The target is a bacterial Rad52 DNA repair protein: MTPKNNKQERLLKRPFPIGSVSFRKGPGGSKELAYITARDVMQRLDEVFGVDGWSDKYEFIGGRMMCNLTCNFGGTLVSKADGADDSQIEGAKGGISDALKRAAVKFGIGRYLYHPGAFNGRQPSAWATPEGYDKMMVERDKASDEEFREGLGK

The starting design is a 91-residue minibinder: MEEFKKLELTEEESLEKLKEIVSKYKKIKGIEELKEMLENATVEIFVRENEDGKEEVIASVTNEKNIATVYLEGDKIKSVEIEPKEEVYGR

Structure prediction before any mutation:
């Protein structure tokens, strides 16, 4: 069962504080790519599911480290998997961290970082900050409440 | 290459600045939808000087339903990208 009205989904997808976000050079060297660490991912998983509400399992398949991440949505277990890049050169540590982060994106964690407009250089757009995101969620909840009350008054 | 910096403009100033630039265009993909968004939107403007000494500008535009990113060189629009917030957040 997926989360109803997506409280857990909103927490999973919530942007990270700017101090938690790191930058590296992208292809061609002129564009910076924002990223978070595997520790940031685990901290988010703990926050949303509790330390005992998620698990990860790793398997080396076809030259790639694969992570199968399982999360407990109120008694319903959901699993999503992804693997490290082919270019992993840091051994098991690098592959495990990368695979976990990629699997977590499938649950929404850090997914906003893949949108090209999230960061303008190293400057986050307002919607890509915790504060801006939270404000938008409050505004959306008010609009949804208005739509519901209008339906009642039909 | 310099870092982008957010212009120290009020929300109203940022919105009006972008509206003026956009009003000059008819044929850029997404321009009419962007004009509609700007009727009720929040705008942030980020600038830096590129390697050629020209001003690179990114305008981040949000309204209730959509997020737009406008890439400019000076006040010349290079491209407009508009996505529903649902596509960005998966909601």
């Amino acid at each position: 069962m997926t989360p109803k009205n997506n409280k857990q989904e909103r927490l999973l997808k919530r942007p990270f504080p700017i101090g938690s976000v790191s930058f590296r050079k992208g292809p061609g060297g002129s564009k910076e790519l924002a990223y978070i660490t595997a520790r940031d991912v685990m901290q988010r998983l703990d926050e949303v599911f509790g330390v005992d509400g998620w698990s990860d399992k790793y398997e080396f398949i076809g030259g790639r480290m694969m992570c199968n991440l399982t999360c407990n949505f109120g008694g319903t277990l959901v699993s999503k998997a992804d693997g490290a890049d082919d270019s992993q050169i840091e051994g098991a540590k690098g592959g495990i961290s990368d695979a976990l982060k990629r699997a977590a994106v499938k649950f929404g964690i850090g997914r906003y970082l893949y949108h090209p407009g999230a960061f303008n250089g190293r400057q986050p757009s307002a919607w890509a900050t915790p504060e801006g995101y939270d404000k938008m969620m409050v505004e959306r909840d008010k609009a949804s409440d208005e739509e519901f009350r209008e339906g009642l008054g039909k | 290459m310099e870092e982008f910096k957010k212009l120290e403009l009020t929300e109203e100033e940022s919105l009006e600045k972008l509206k003026e630039i956009v009003s000059k265009y008819k044929k850029i993909k997404g321009i009419e939808e962007l004009k509609e968004m700007l009727e009720n939107a929040t705008v942030e403007i980020f600038v830096r000087e590129n390697e050629d000494g020209k001003e690179e500008v990114i305008a981040s535009v949000t309204n209730e339903k959509n997020i737009a990113t406008v890439y400019l060189e000076g006040d010349k629009i290079k491209s407009v990208e508009i996505e529903p917030k649902e596509e960005v957040y998966g909601r």

The site centres on a target loop running from H115 to A128, flanked by helices bearing K13, R111, Y112, M136 and R140. All structures and binding effects here are computed estimates, untested by experiment. Each trial mutates the binder and is compared with the parent, the best design so far.

## Trial 1

Is F4->I predicted to hurt or help binding? It hurts badly. The binder's loop residue F4 rests on target N120 and G121, and the variant has no reliable bound model. A flat ring probably covers this stretch better than a branched side chain.

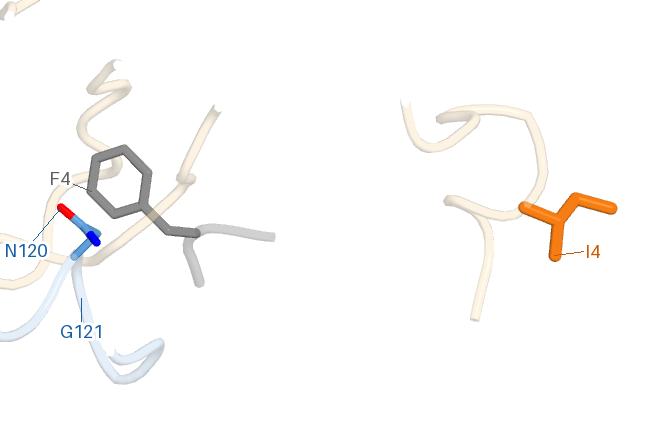
F4->I overlaid on the parent's pose near N120 and G121, with the old side chain gray, the new one orange and target residues blue. Only one of the repeated predictions is pictured each time, with dashes for its possible hydrogen bonds; the text follows the consensus of the predictions, so the two can differ.

## Trial 2

Is E3->R + F4->L + I67->V a predicted upgrade or downgrade? A steep downgrade, with no dependable pose. Arginine replaces the acid paired with target R122, position 4 loses its ring, and strand residue 67, which touches target W127, shrinks. Any of these could be responsible.

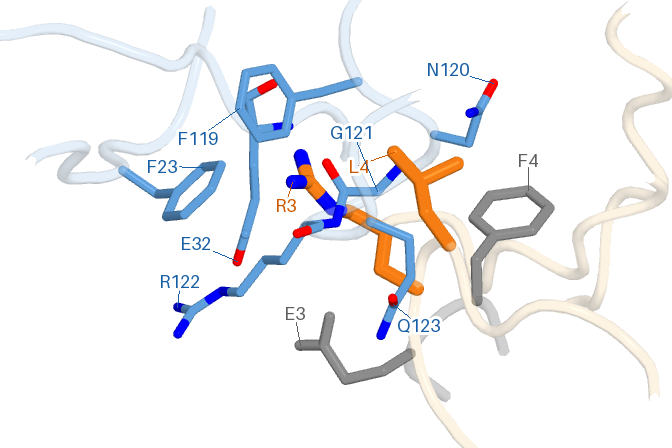
F4->L and E3->R on the parent's pose near E32, N120, G121 and R122.

## Trial 3

Does the model favour or disfavour binding with S60->N? It strongly disfavours it. S60, on the binder's second strand, hydrogen-bonds to target S125. The variant cannot be placed with confidence, perhaps because an amide is too large here.

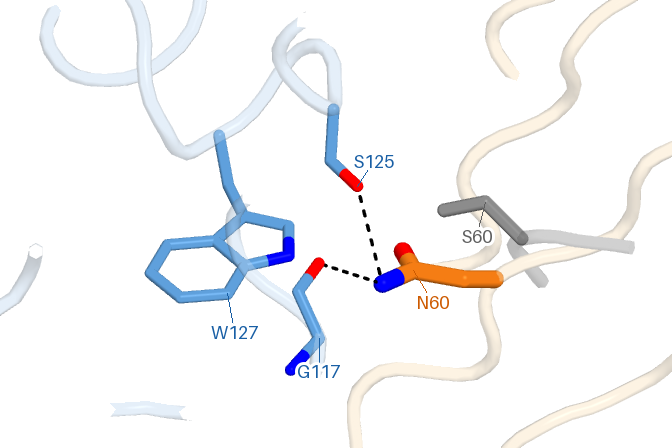
S60->N beside G117, S125 and W127.

## Trial 4

Would E44->V + R48->K + S60->H be expected to bind less well than the parent? Yes, far less well, and its pose is uncertain. Valine cannot make strand residue E44's hydrogen bond to the target's A126 backbone, and histidine again enlarges position 60. R48 has no stable contact to lose.

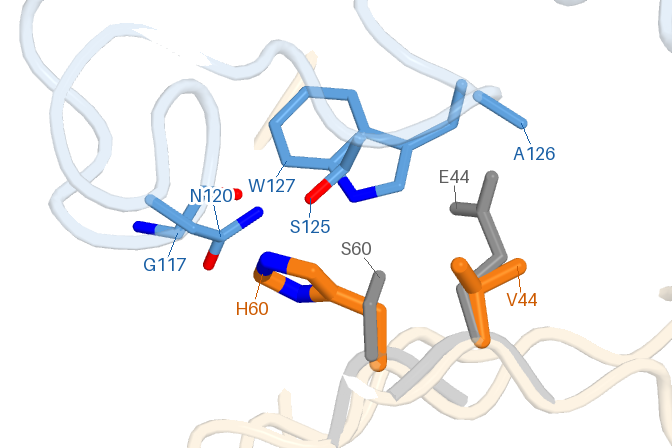
E44->V and S60->H on the parent's pose near S125, A126 and W127.

## Trial 5

Does E3->Q weaken or strengthen predicted binding? Neither; it is about steady, and the parent stays. Glutamine still lies against target R122, losing the salt bridge but also the repulsion from target E32. The two effects may cancel.

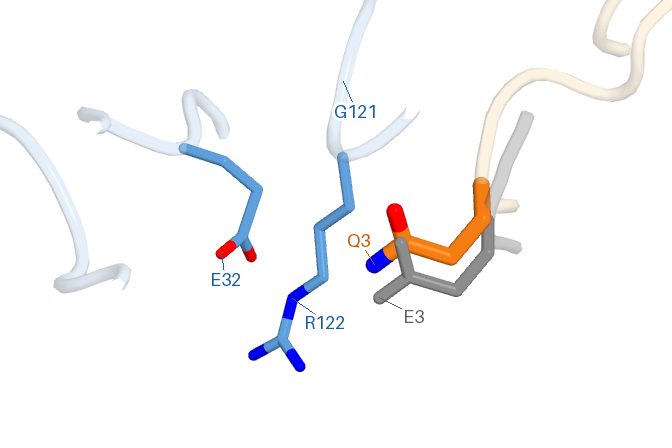
E3->Q beside E32, G121 and R122.

## Trial 6

Is predicted binding lost with F46->Y + E81->D + K85->F? Yes, it declines. On the first strand, Y46 keeps the contacts with target N120 and Q123 and adds a hydrogen bond to the P124 backbone. Helical F85 reaches beyond target M136 to M137 and R140, while D81 gives up a faint touch on P116. These mostly richer contacts do not explain the decline.

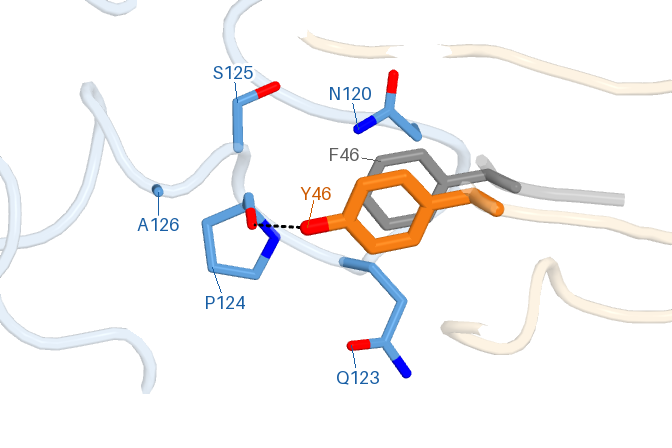
F46->Y beside N120, Q123 and P124.

## Trial 7

Should E44->R + Y89->R + R91->K hurt or help? It hurts predicted binding severely, leaving no trustworthy pose. Y89, in the binder's last helix, nestles against target W127, Y133 and M136 and hydrogen-bonds to the W127 backbone. Arginine seems a poor fit among those largely nonpolar groups, though E44's bond to A126 is also at stake.

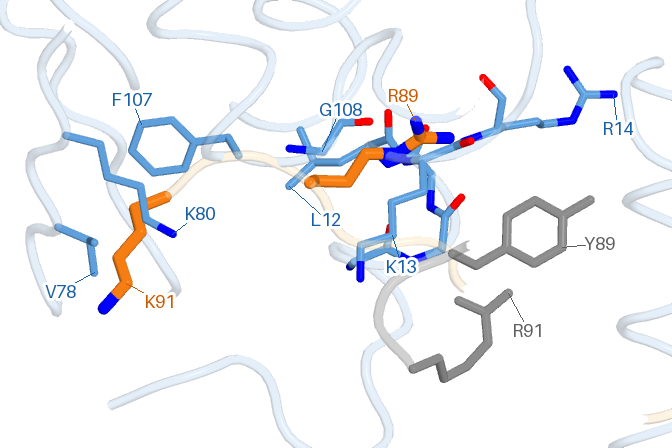
Y89->R and R91->K on the parent's pose near K13, F107 and G108.

## Trial 8

For modelled binding, is F46->T an upgrade or a downgrade? A large downgrade, with no convincing placement. Threonine probably cannot span target N120 and Q123 as the ring does.

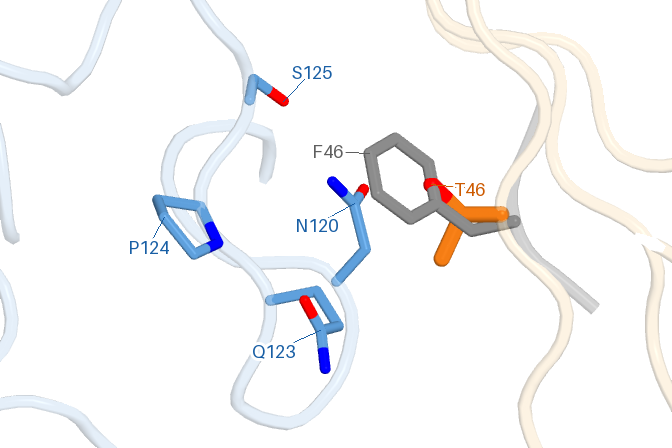
F46->T on the parent's pose near N120 and Q123.

## Trial 9

Does E64->D + E83->Q + K85->I favour or disfavour predicted binding? It favours binding, and this variant becomes the parent. Where lysine touches target M136, isoleucine packs against both M136 and R140, removing a positive charge near that arginine. Loop residue D64 newly grazes target R140 and A143, while strand residue Q83 trades a hydrogen bond to H115 for a light touch. I85 is a plausible contributor, but no mutation is tested alone.

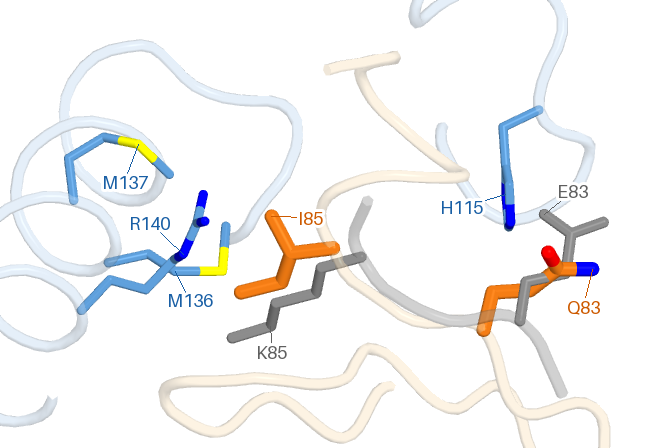
K85->I and E83->Q beside H115, M136 and R140.

## Trial 10

Would E11->D + F46->I + G90->Y bind less well in the model? Yes, much less well, with no settled pose. Position 46 again loses its ring, and a bulky tyrosine replaces the glycine skirting target K13 and R111. E11 has no lasting contact in this parent.

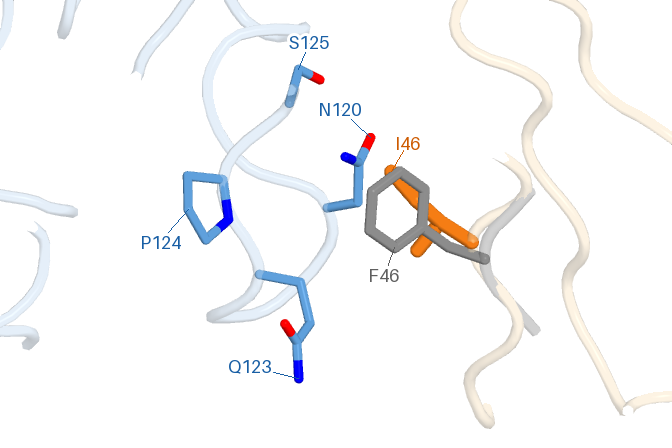
F46->I on the parent's pose near N120 and Q123.

## Trial 11

Is E11->D + Q83->S + G90->E expected to weaken or strengthen binding? It weakens it greatly. Yet S83 hydrogen-bonds to target H115, and E90 gains a salt bridge to K13 and a backbone hydrogen bond to R111. E90 also approaches the target's like-charged E9, which may offset those gains, as may losing glycine's flexibility. D11 stays off the interface.

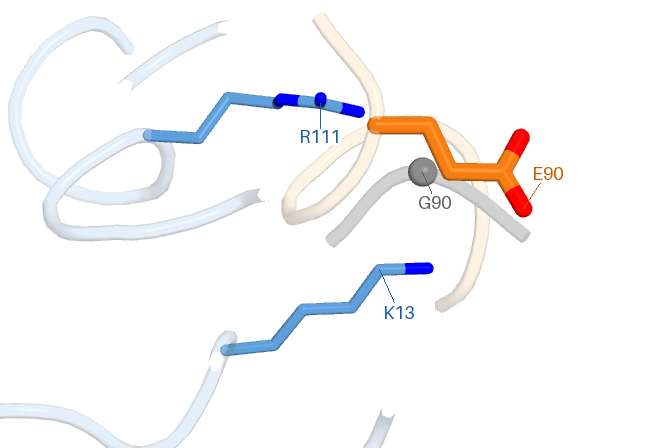
G90->E beside K13 and R111.

## Trial 12

Is modelled binding lost with F4->Y + I58->F + R91->K? Yes, it falls sharply. Y4 only brushes target N120 and Q123, losing F4's packing and its backbone hydrogen bond to Q123 in this parent. K91 loses a backbone bond to target K13. F58 still meets N120, while the binder's S60 switches from S125 to W127. Both ends of the binder appear to loosen.

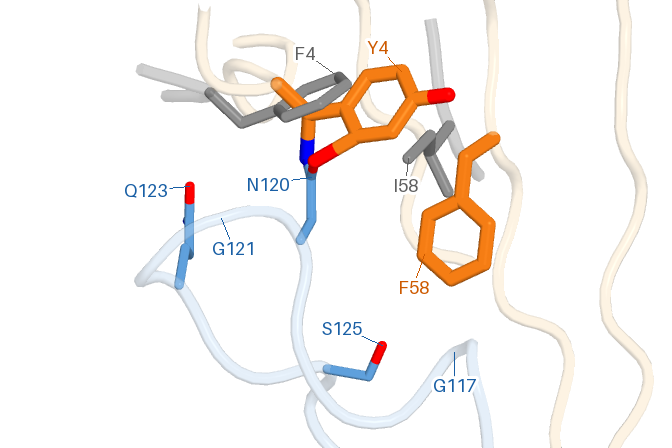
F4->Y and I58->F beside N120, G121 and Q123.

## Trial 13

Does L72->F hurt or help predicted binding? It hurts a great deal. Neither side chain at this third-strand position makes a steady target contact, so the interface offers no explanation. The larger ring may disturb the binder's own packing.

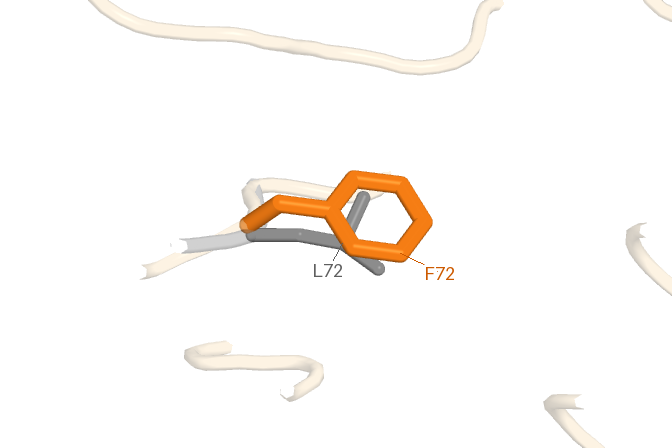
L72->F, with the parent overlaid on the new pose and no target residue close enough to draw.

## Trial 14

Is I58->Y + V88->W + R91->Y an upgrade or a downgrade in the prediction? A major downgrade, without a credible pose. Helical V88 fits against target H115 and W127, where tryptophan may be too bulky. The new rings also alter the positions meeting target N120 and K13, so the cause is unresolved.

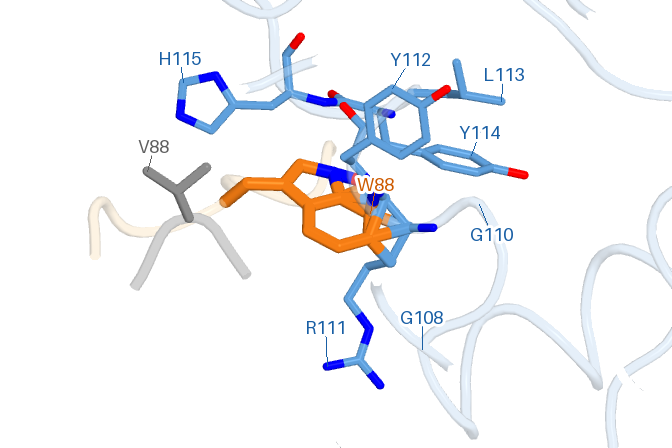
V88->W beside R111, Y112 and H115.

## Trial 15

Do the predictions favour or disfavour binding with K19->D + E44->D + Q83->Y? They disfavour it. D44 keeps the packing and hydrogen bond with target A126, Y83 merely skims H115 and P116, and position 19 remains away from the target. The binder's E3 slips off R122, but these small shifts give no clear cause.

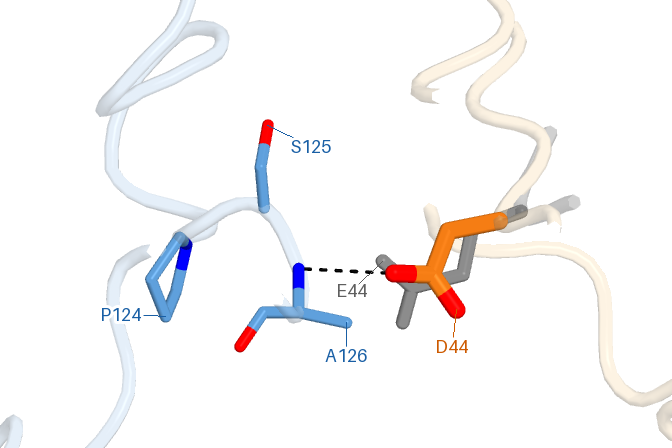
E44->D beside P124, S125 and A126.

## Trial 16

Would F4->A + I58->V + I67->L be predicted to bind less well? Yes, far less well, and no pose is secure. Both F4 and I58 lie against target N120, and shrinking them probably uncovers it. Leucine also reshapes the side chain facing target W127.

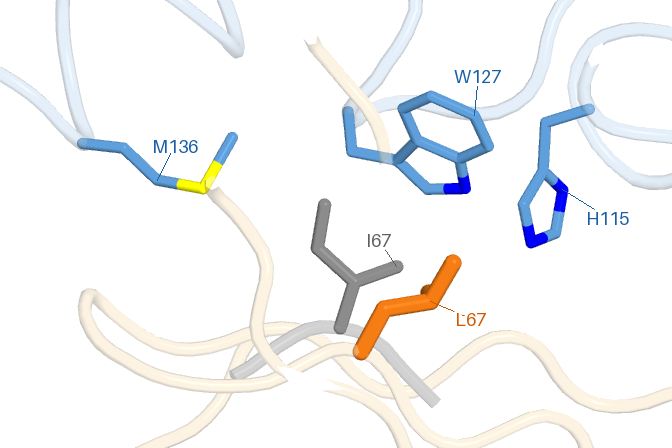
I67->L beside H115, W127 and M136.

## Trial 17

Does S60->T weaken or strengthen computed binding? It weakens it. Threonine touches target S125 but loses serine's hydrogen bond. Together with asparagine and histidine, this suggests a spot too tight for even an extra methyl group.

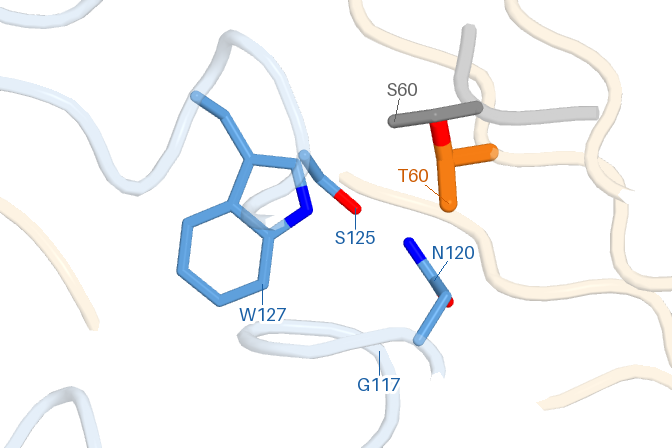
S60->T beside G117, S125 and W127.

## Trial 18

Is predicted binding lost with T62->F? No, it is gained, and the mutation is kept. On the second strand, threonine packs against target M136, whereas phenylalanine reaches A126, W127, G132 and M136. The ring apparently fills a nonpolar hollow between loop and helix. The binder's S60 adds a hydrogen bond to W127 and V88 meets Y112, although E3 leaves R122.

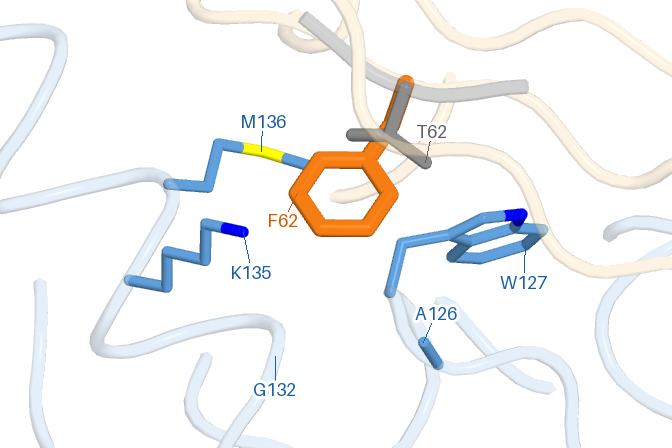
T62->F beside A126, W127, G132 and M136.

## What the target wants

The best design carries T62->F + E64->D + E83->Q + K85->I and is predicted to bind far better than the start, with a confidently modelled interface: MEEFKKLELTEEESLEKLKEIVSKYKKIKGIEELKEMLENATVEIFVRENEDGKEEVIASVFNDKNIATVYLEGDKIKSVEIQPIEEVYGR

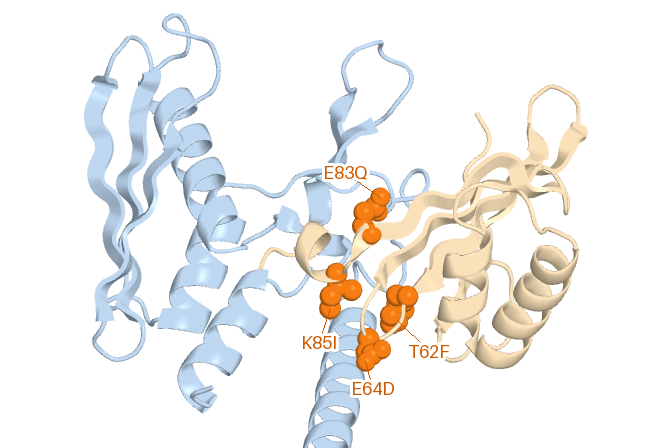
The final complex, with the target pale blue, the binder pale orange and the changed side chains as orange spheres.

The predictions favour nonpolar cover around target W127 and M136, supplied by the binder's F62, I67, I85, V88 and Y89. The ring at 62 is the only gain traced to a single mutation. Over target N120 they favour phenylalanine at 4 and 46, with I58 alongside.

Among polar contacts, they favour a small serine at 60 for target S125 and W127. The best model also has E44 bonding to the A126 backbone, Q83 to H115, D64 and E86 engaging R140, and E11 and T42 meeting K135, though none of these is tested alone. The charge at binder position 3 appears dispensable.

The predictions argue against removing the rings at 4 and 46, enlarging S60, or putting phenylalanine at 72. Replacing V88, Y89 or G90 also looks risky, on evidence from combined mutations only. Extra contacts alone do not ensure better predicted binding.